Student: What is the target, and where does the antibody sit on it?

Tutor: It is large ribosomal subunit protein uL24 from Katanobacteria, or possibly one domain of it. The site spans a loop and strand carrying glycines and an arginine, and another loop carrying histidine, cysteine, aspartate and leucine.

Student: Here is the target sequence: MKIKTNDTVEVITGKDKGTRGSVEKVFPVEKRIVIGGVNIVKRHQKATSNRAGGIIEKPAPINVSNAMLVCPHCDLKTKVGHGDKDGKSVRMCKKCGKEIT

And here is the starting antibody Fv: VH: DVQLQESGPSLVKPSQTLSLTCSVTGDSVTSGFWSWIRKFPGNRLEYMGYVFFDGKTNYNPSLKSRISITRDTSKNQYYLDLNSVTTEDTATYYCANLRKGYWGQGTLVTVSA VL: DIVLTQSPATLSVTPGNSVSLSCRASQSVANWLHWYQQKSHESPRLLIKYAYQRHSGIPSRFRGRGRGTRFRLSINSVETEDFGMYFCQQEYEPPFTFGGGTKLEIK

In silico complex, binder last:
């Protein structure tokens, strides 16, 4: 999967189009990601002896196809290419050509 | 660690060009957006413009014909030239990469006859 | 130009109490709203980027929220080191304007 945890991504479709956030979690089999501040849903959380109840807001997963990686070097949303470094496949920014670690 | 350092004159006469240098260590001026910001007396911040990783620039329209931002990738520096200054250009000038959170320490430039 | 209006201009608080600072944009900036702190004689310090995400090394008592035109920065249990100026800044479209600031001062 081209998108990894801690990548900065930009949402390219839907109600959150144009928003940026860090990838908090990746679901590779489902091809879904959780992005901080994106696809926020409200849910009731019941009170417990250790936690007050109420309405909380959480980011819910979105399909990875609805987001593009933001290159840490050029700060542009980009398609991700692949390169080889020391025998390992590495991600490359198709806009500036630098490796995305 | 990334460090940004402004350098240049602290006093400029009206109608002259204010020229500042930002020296960058620990990161490349070919990586991201490299900006100039100024802080006027009274704590008002003004975004002046940036030079992009590919050398293209974008300037605040309020400064458009007076401002030039350039870079020298071999020295890892970028520059501010502000033409035809007046006393209203007196401010503390910062170089910065806002998205990465890097700021220089700032340099006070006074425009006075 | 996108105008950012911060309120209140000054906020007095006793250490240990919590505060909330407001920033309103003249048009939607999606979540491209950042928060900076500037103490006397220091450079601005990035606190929150993209409305929500704490920058590296920023304590968890700082929290951002908002989207579109209305944004807030919360500081839970204010510490003495937190006093100073706070600015919001948008990077949605150039020029990447700043708000007028909120001064956080001891009550």
């Amino acid at each position: 999967m081209k998108i990894k945890t801690n990548d900065t991504v930009e949402v390219i479709t839907g109600k959150d189009k144009g928003t940026r956030g860090s990838v908090e979690k990746v679901f590779p089999v489902e091809k879904r990601i959780v992005i901080g501040g994106v696809n926020i849903v409200k849910r009731h959380q019941k009170a417990t002896s250790n936690r007050a109840g109420g309405i909380i807001e959480k980011p819910a997963p979105i399909n990875v196809s609805n987001a593009m990686l933001v290159c840490p070097h050029c700060d542009l949303k980009t398609k991700v290419g692949h390169g080889d470094k020391d025998g390992k496949s590495v991600r490359m920014c198709k806009k500036c050509g630098k490796e995305i670690t | 660690d990334v460090q940004l350092q402004e350098s240049g004159p602290s006093l400029v006469k009206p109608s002259q060009t204010l020229s500042l240098t930002c020296s960058v260590t620990g990161d490349s001026v070919t990586s991201g957006f490299w900006s100039w910001i100024r802080k006027f007396p009274g704590n008002r911040l003004e975004y002046m413009g940036y030079v992009f990783f590919d050398g293209k620039t974008n300037y605040n329209p309020s400064l458009k014909s007076r401002i030039s931002i350039t870079r020298d990738t071999s020295k890892n520096q970028y520059y501010l030239d502000l033409n035809s200054v007046t006393t209203e250009d007196t401010a503390t000038y910062y170089c910065a990469n806002l998205r990465k959170g890097y700021w220089g320490q700032g340099t006070l430039v006074t425009v006075s006859a | 130009d996108i105008v950012l209006t911060q309120s209140p201009a000054t906020l007095s608080v006793t250490p240990g109490n919590s505060v909330s600072l407001s920033c309103r944009a003249s048009q939607s900036v999606a979540n491209w709203l950042h928060w900076y702190q500037q103490k006397s004689h220091e450079s601005p310090r990035l606190l929150i980027k993209y409305a929500y995400q704490r920058h590296s090394g920023i304590p968890s008592r700082f929290r951002g929220r908002g989207r579109g035109t209305r944004f807030r920065l919360s500081i839970n249990s204010v510490e003495t080191e937190d006093f100073g100026m706070y600015f919001c800044q948008q990077e949605y479209e150039p020029p990447f304007t700043f708000g007028g600031g909120t001064k956080l001062e001891i009550k």

How should I read the results?

Tutor: All structures are predicted, and every binding outcome is computed from them rather than measured. Numbering runs sequentially along each chain, not by an antibody scheme. Each candidate is compared with the parent, the best design so far.

Student: What happens with heavy-chain S31G and G32D together?

Tutor: They are predicted to impair binding severely. In the parent, these CDR-H1 residues both hydrogen-bond to the backbone of target His73, Ser31 through its side chain and Gly32 through its backbone. The candidate has no reliable pose. Losing the hydroxyl could matter, as could placing an acid near target Asp75, but the effects cannot be separated.

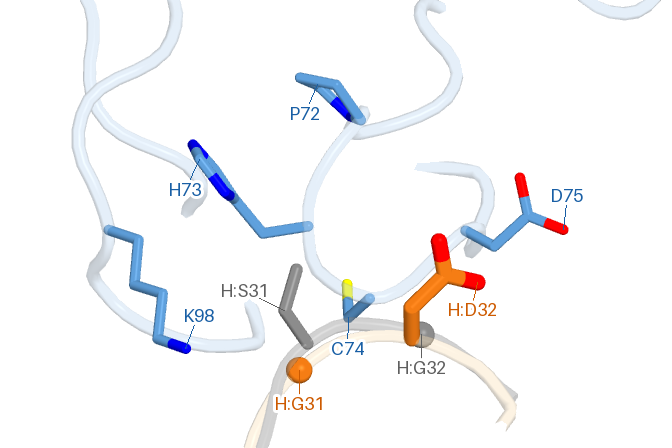
Heavy-chain S31G and G32D near target His73 and Asp75, with old side chains gray, new ones orange and target residues blue. Each close-up shows one of several predicted models, with close polar atoms joined by dashes; the description keeps to bonds found in a majority of the models.

Student: What about heavy-chain F53R?

Tutor: It is predicted to destabilize the complex greatly. Phe53, in CDR-H2, rests against target Cys74, Leu76 and Cys96, and with arginine the model finds no convincing placement. That largely nonpolar patch probably suits an aromatic ring better than a charge.

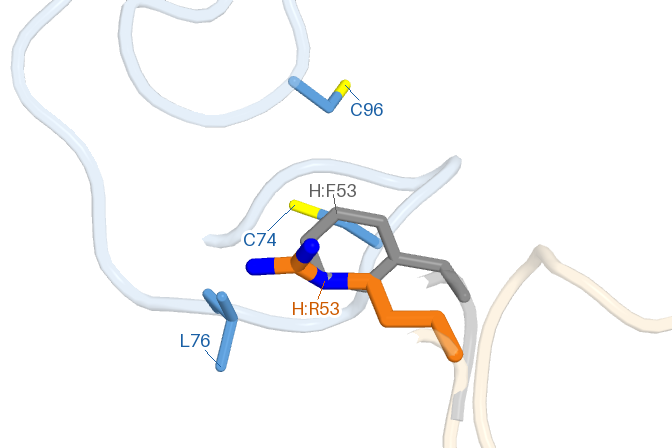
Heavy-chain F53R beside target Cys74, Leu76 and Cys96.

Student: And heavy-chain S31A alone?

Tutor: That is predicted to impair binding. Alanine lacks the hydroxyl that bonds to the backbone of target His73, and the pose becomes uncertain. The bond seems useful in this parent.

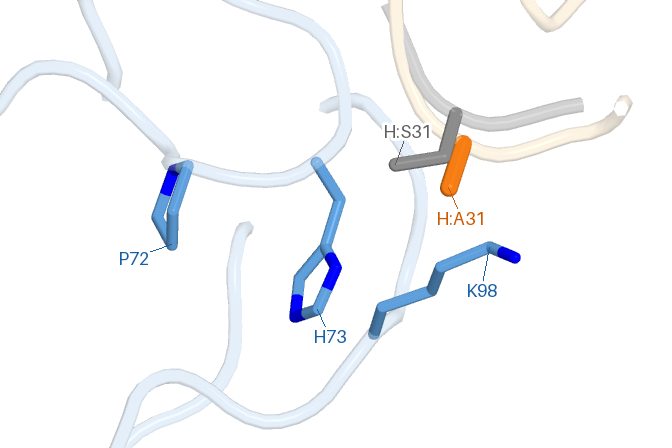
Heavy-chain S31A near target Pro72, His73 and Lys98.

Student: How does heavy-chain F52E fare with light-chain Y50G?

Tutor: The pair is predicted to destabilize the complex badly. Heavy-chain Phe52 covers target Leu76, while light-chain Tyr50, in CDR-L2, lies against target Arg20 and hydrogen-bonds to it. No dependable pose remains. Glutamate is a poor partner for leucine and glycine has no side chain to offer, so either edit could be responsible.

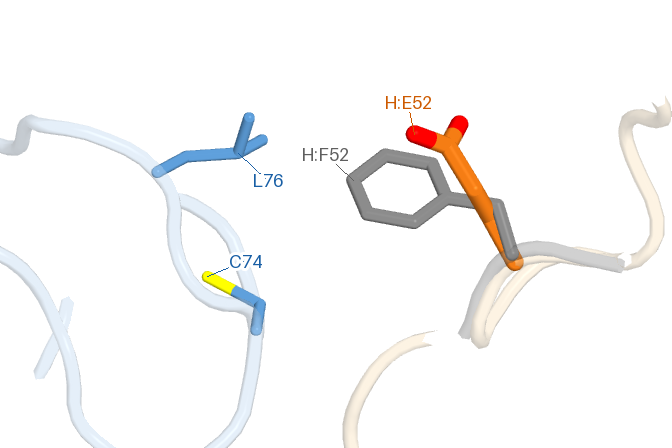
Heavy-chain F52E near target Cys74 and Leu76, with the candidate laid onto the parent's pose.

Student: What does light-chain E91D do?

Tutor: It is predicted to improve binding greatly, and the candidate becomes the parent. Neither glutamate nor aspartate at this CDR-L3 position touches the target steadily, and heavy-chain Ser31 even loses its packing against target His73. The contacts do not explain the gain, though a shorter acid might help indirectly by settling the antibody's loops.

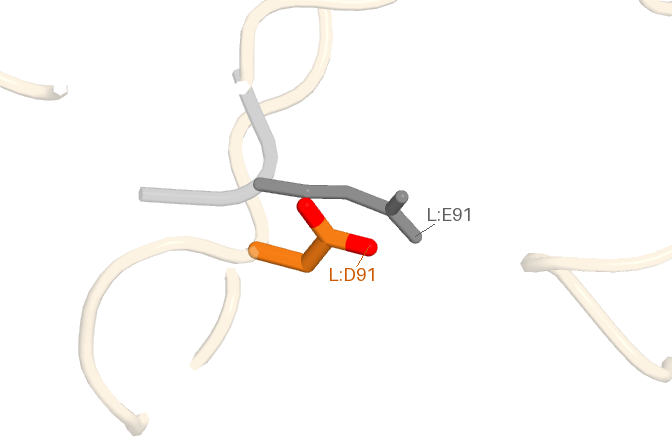
Light-chain E91D, with no target residue close enough to be drawn.

Student: What about heavy-chain R99Q?

Tutor: Glutamine there is predicted to impair binding sharply. In the current parent, Arg99 of CDR-H3 lies against target Asp75, forms a salt bridge with it and hydrogen-bonds to its backbone. The candidate has no trustworthy pose. A neutral side chain would relieve the like-charge approach to target Arg20, but the salt bridge appears to be worth more.

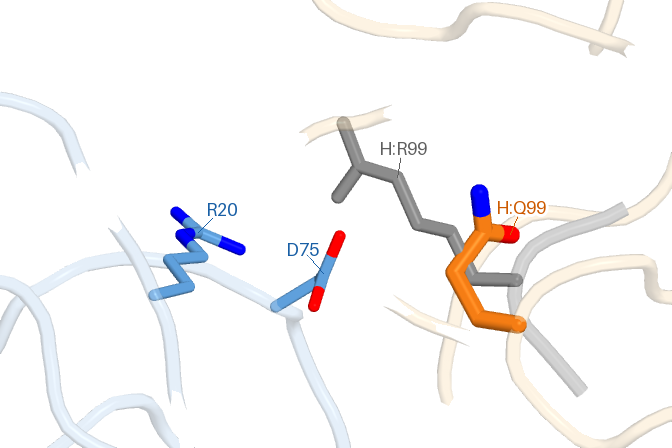
Heavy-chain R99Q near target Arg20 and Asp75.

Student: And light-chain N31D with W32T?

Tutor: Together they are predicted to destabilize the complex severely. In CDR-L1, Asn31 contacts target Thr19 and Arg20 and hydrogen-bonds to the Arg20 backbone. Trp32 bonds to the backbone of target Gly18 and leans on Arg20. The edited antibody cannot be placed with confidence. Aspartate lacks the amide's hydrogen-bond donor and threonine lacks the broad ring, so both are plausible causes.

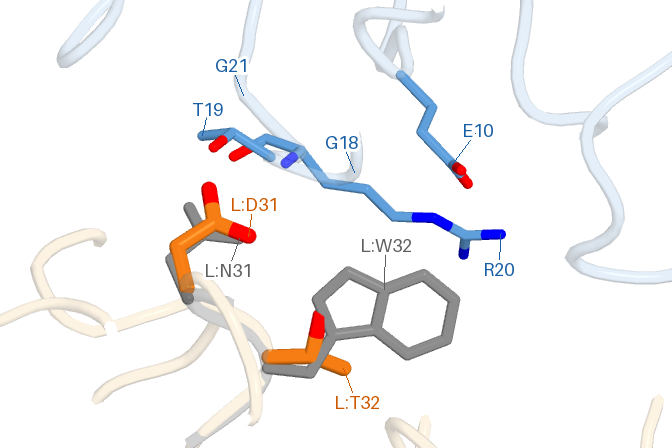
Light-chain N31D and W32T near target Gly18, Thr19 and Arg20, with the candidate laid onto the parent's pose.

Student: What if the only edit is light-chain N31S?

Tutor: It is predicted to impair binding greatly, and again the pose is unreliable. Serine can hydrogen-bond, but it may be too short to reproduce asparagine's reach to the backbone of target Arg20 and its fit against Thr19. Polarity alone does not seem sufficient.

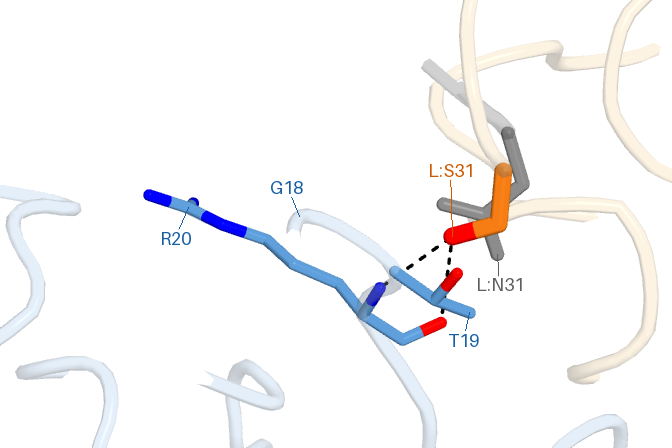
Light-chain N31S beside target Gly18, Thr19 and Arg20.

Student: How about light-chain Y52D?

Tutor: This edit is predicted to destabilize the complex. Tyr52, in CDR-L2, sits on target Gly36 and hydrogen-bonds to its backbone, whereas aspartate only grazes Gly37. Light-chain framework residue Arg67 gains contact with target Thr19, evidently without compensating. Glycines leave the backbone exposed, and a flat ring probably covers it better than a short acid.

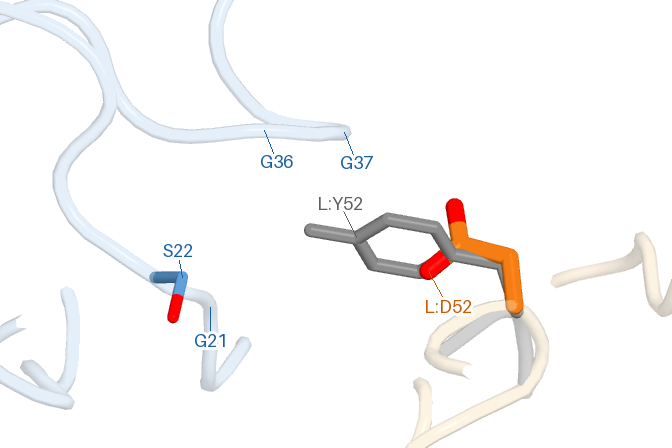
Light-chain Y52D near target Gly36 and Gly37.

Student: What comes of heavy-chain F33L with R99H?

Tutor: The combination is predicted to impair binding. Phe33, in CDR-H1, lies against target Asp75, but leucine makes no lasting contact. His99 still touches Asp75 and hydrogen-bonds to it, without the salt bridge. That fits the glutamine result in suggesting that positive charge helps, although the lost ring may contribute too.

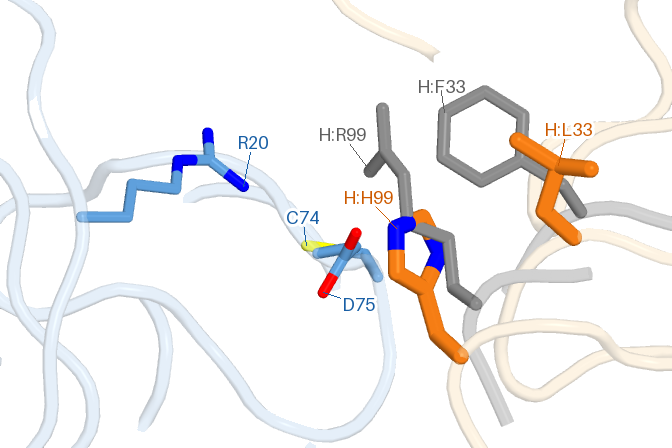
Heavy-chain F33L and R99H near target Arg20, Cys74 and Asp75.

Student: And light-chain A30I with P94E?

Tutor: They are predicted to stabilize the complex, and both enter the new parent. Ala30, in CDR-L1, only brushes target Gly18, while isoleucine fits against Gly18 and Thr19. Position 94, in CDR-L3, has no steady target contact before or after. The larger nonpolar side chain offers the visible explanation, but neither edit is tested alone.

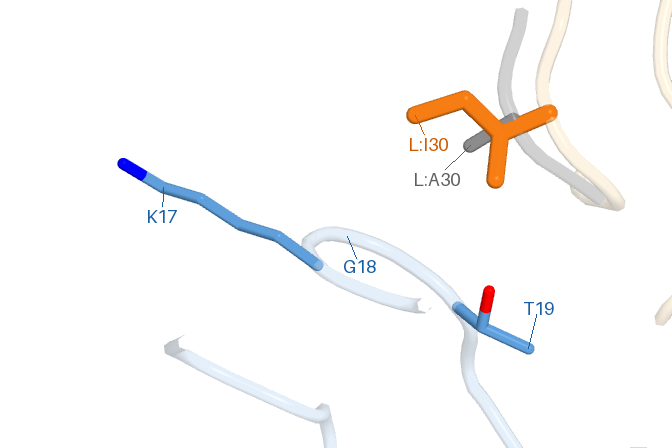
Light-chain A30I beside target Lys17, Gly18 and Thr19.

Student: What does heavy-chain F33Y do?

Tutor: Predicted binding is essentially unchanged, so the parent stays. Tyrosine rests on target Asp75 as phenylalanine does, and heavy-chain Lys100 picks up contact with target His73. The added hydroxyl brings no evident benefit.

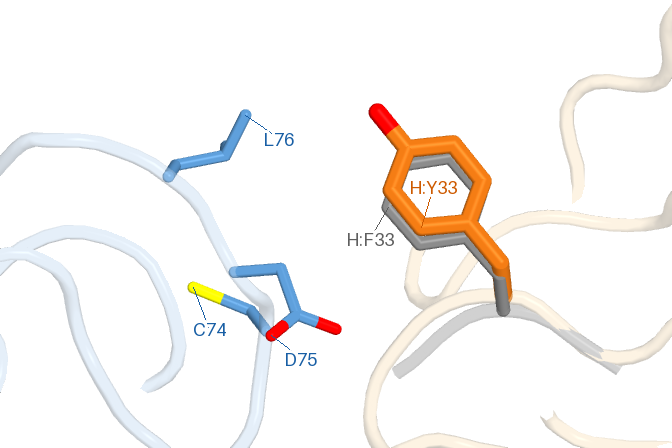
Heavy-chain F33Y near target Cys74, Asp75 and Leu76.

Student: What about heavy-chain G32I with light-chain Y92R?

Tutor: This pair is predicted to improve binding, and both edits are carried forward. Heavy-chain Ile32 keeps glycine's backbone hydrogen bond to target His73 and adds packing against Pro72, His73 and Asp75. Light-chain position 92, in CDR-L3, makes no steady contact with either side chain. Meanwhile, heavy-chain Ser31 loses its bond to His73, and Phe33 pulls back from Asp75. Isoleucine's extra surface may outweigh those losses, though an indirect effect of the arginine remains possible. Bulk at heavy-chain position 32 is evidently acceptable, so size alone is unlikely to explain the earlier aspartate candidate.

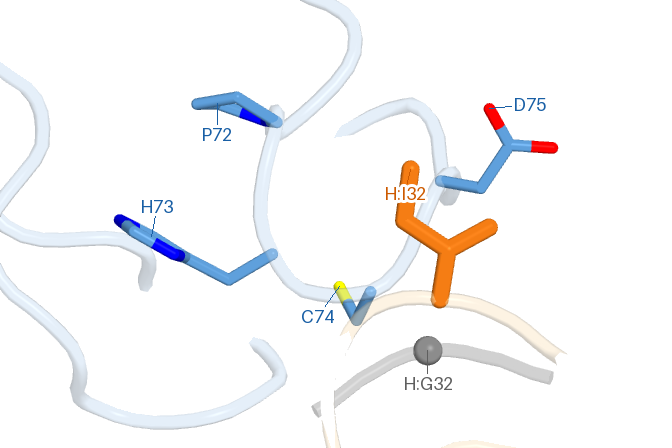
Heavy-chain G32I beside target Pro72, His73, Cys74 and Asp75.

Student: And heavy-chain F33W?

Tutor: It is predicted to leave the complex about as stable as before, and is not kept. Phe33 now only skims target Asp75, while tryptophan hydrogen-bonds to it. An extra bond need not bring a net gain, perhaps because the aspartate must give up water to form it.

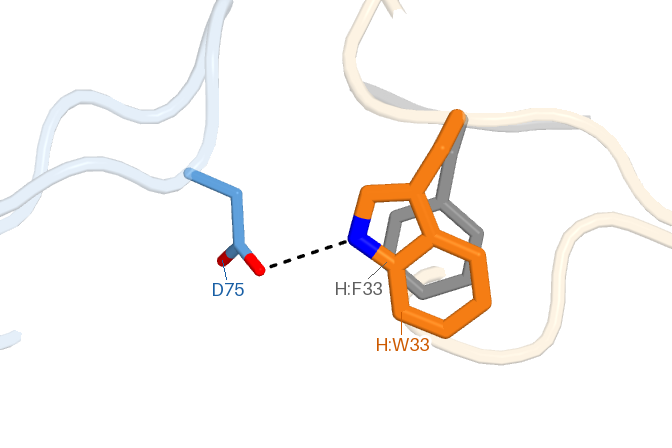
Heavy-chain F33W beside target Asp75.

Student: How do heavy-chain I32M and light-chain W32E fare?

Tutor: They are predicted to impair binding. Methionine keeps the backbone bond to target His73 and the contacts with Pro72 and Asp75, but no longer packs against His73. Glutamate loses tryptophan's bond to target Gly18 and hardly reaches Arg20, despite the opposite charge.

Elsewhere, heavy-chain Thr30, Ser31 and Phe33 gain contacts with target Lys98, His73 and Asp75, respectively. Packing is lost between heavy-chain Phe52 and target Leu76, heavy-chain Arg99 and target Asp75, and light-chain Ile30 and target Thr19. With changes this widespread, neither edit can take the blame alone.

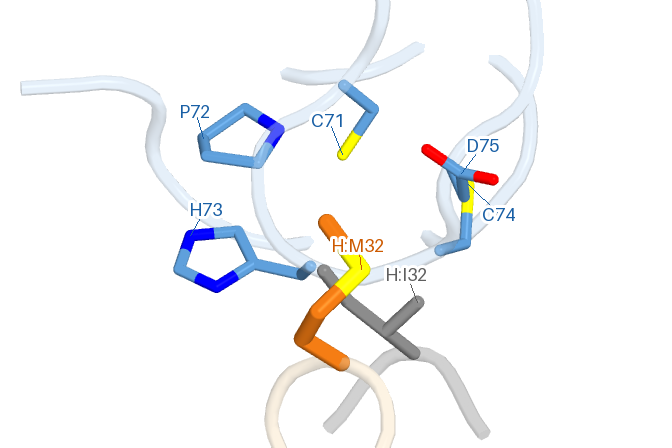
Heavy-chain I32M near target Pro72, His73 and Asp75.

Student: Which design comes out best overall?

Tutor: The one with heavy-chain G32I and light-chain A30I, E91D, Y92R and P94E. It is predicted to bind far better than the start, with a confidently modelled interface. Its sequence is: VH: DVQLQESGPSLVKPSQTLSLTCSVTGDSVTSIFWSWIRKFPGNRLEYMGYVFFDGKTNYNPSLKSRISITRDTSKNQYYLDLNSVTTEDTATYYCANLRKGYWGQGTLVTVSA VL: DIVLTQSPATLSVTPGNSVSLSCRASQSVINWLHWYQQKSHESPRLLIKYAYQRHSGIPSRFRGRGRGTRFRLSINSVETEDFGMYFCQQDREEPFTFGGGTKLEIK

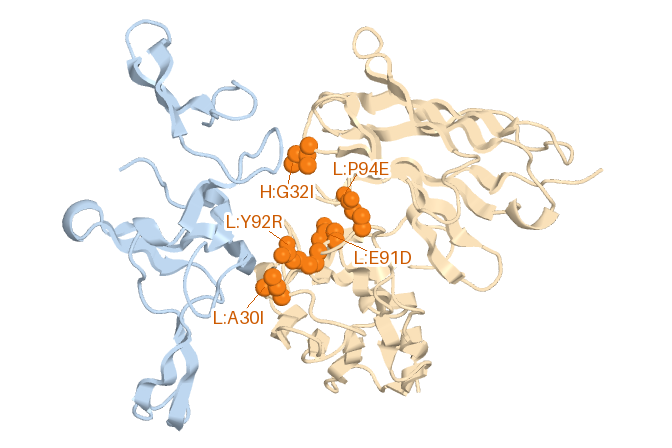
The whole final complex, with the target pale blue, the antibody pale orange and side chains that differ from the start as orange spheres.

Student: So what does this target want from a binder?

Tutor: On the heavy chain, the predictions favor Phe53 on the patch of target Cys74, Leu76 and Cys96, and Arg99 paired with target Asp75. The best design also keeps Phe52 on Leu76 and sets Ile32 against the Pro72 to Asp75 loop, though both are tested only in paired edits. Position 33 accepts phenylalanine, tyrosine or tryptophan about equally.

On the light chain, they favor Asn31 bonding to the backbone of target Arg20 and Tyr52 over Gly36. Paired edits also support Trp32 and Tyr50 against Arg20, and Ile30 on Gly18 and Thr19. Asp91 is strongly preferred to glutamate, despite making no steady contact.

They disfavor trading the contacting aromatic rings for charged or small residues, shortening light-chain Asn31 to serine, and removing the charge of heavy-chain Arg99.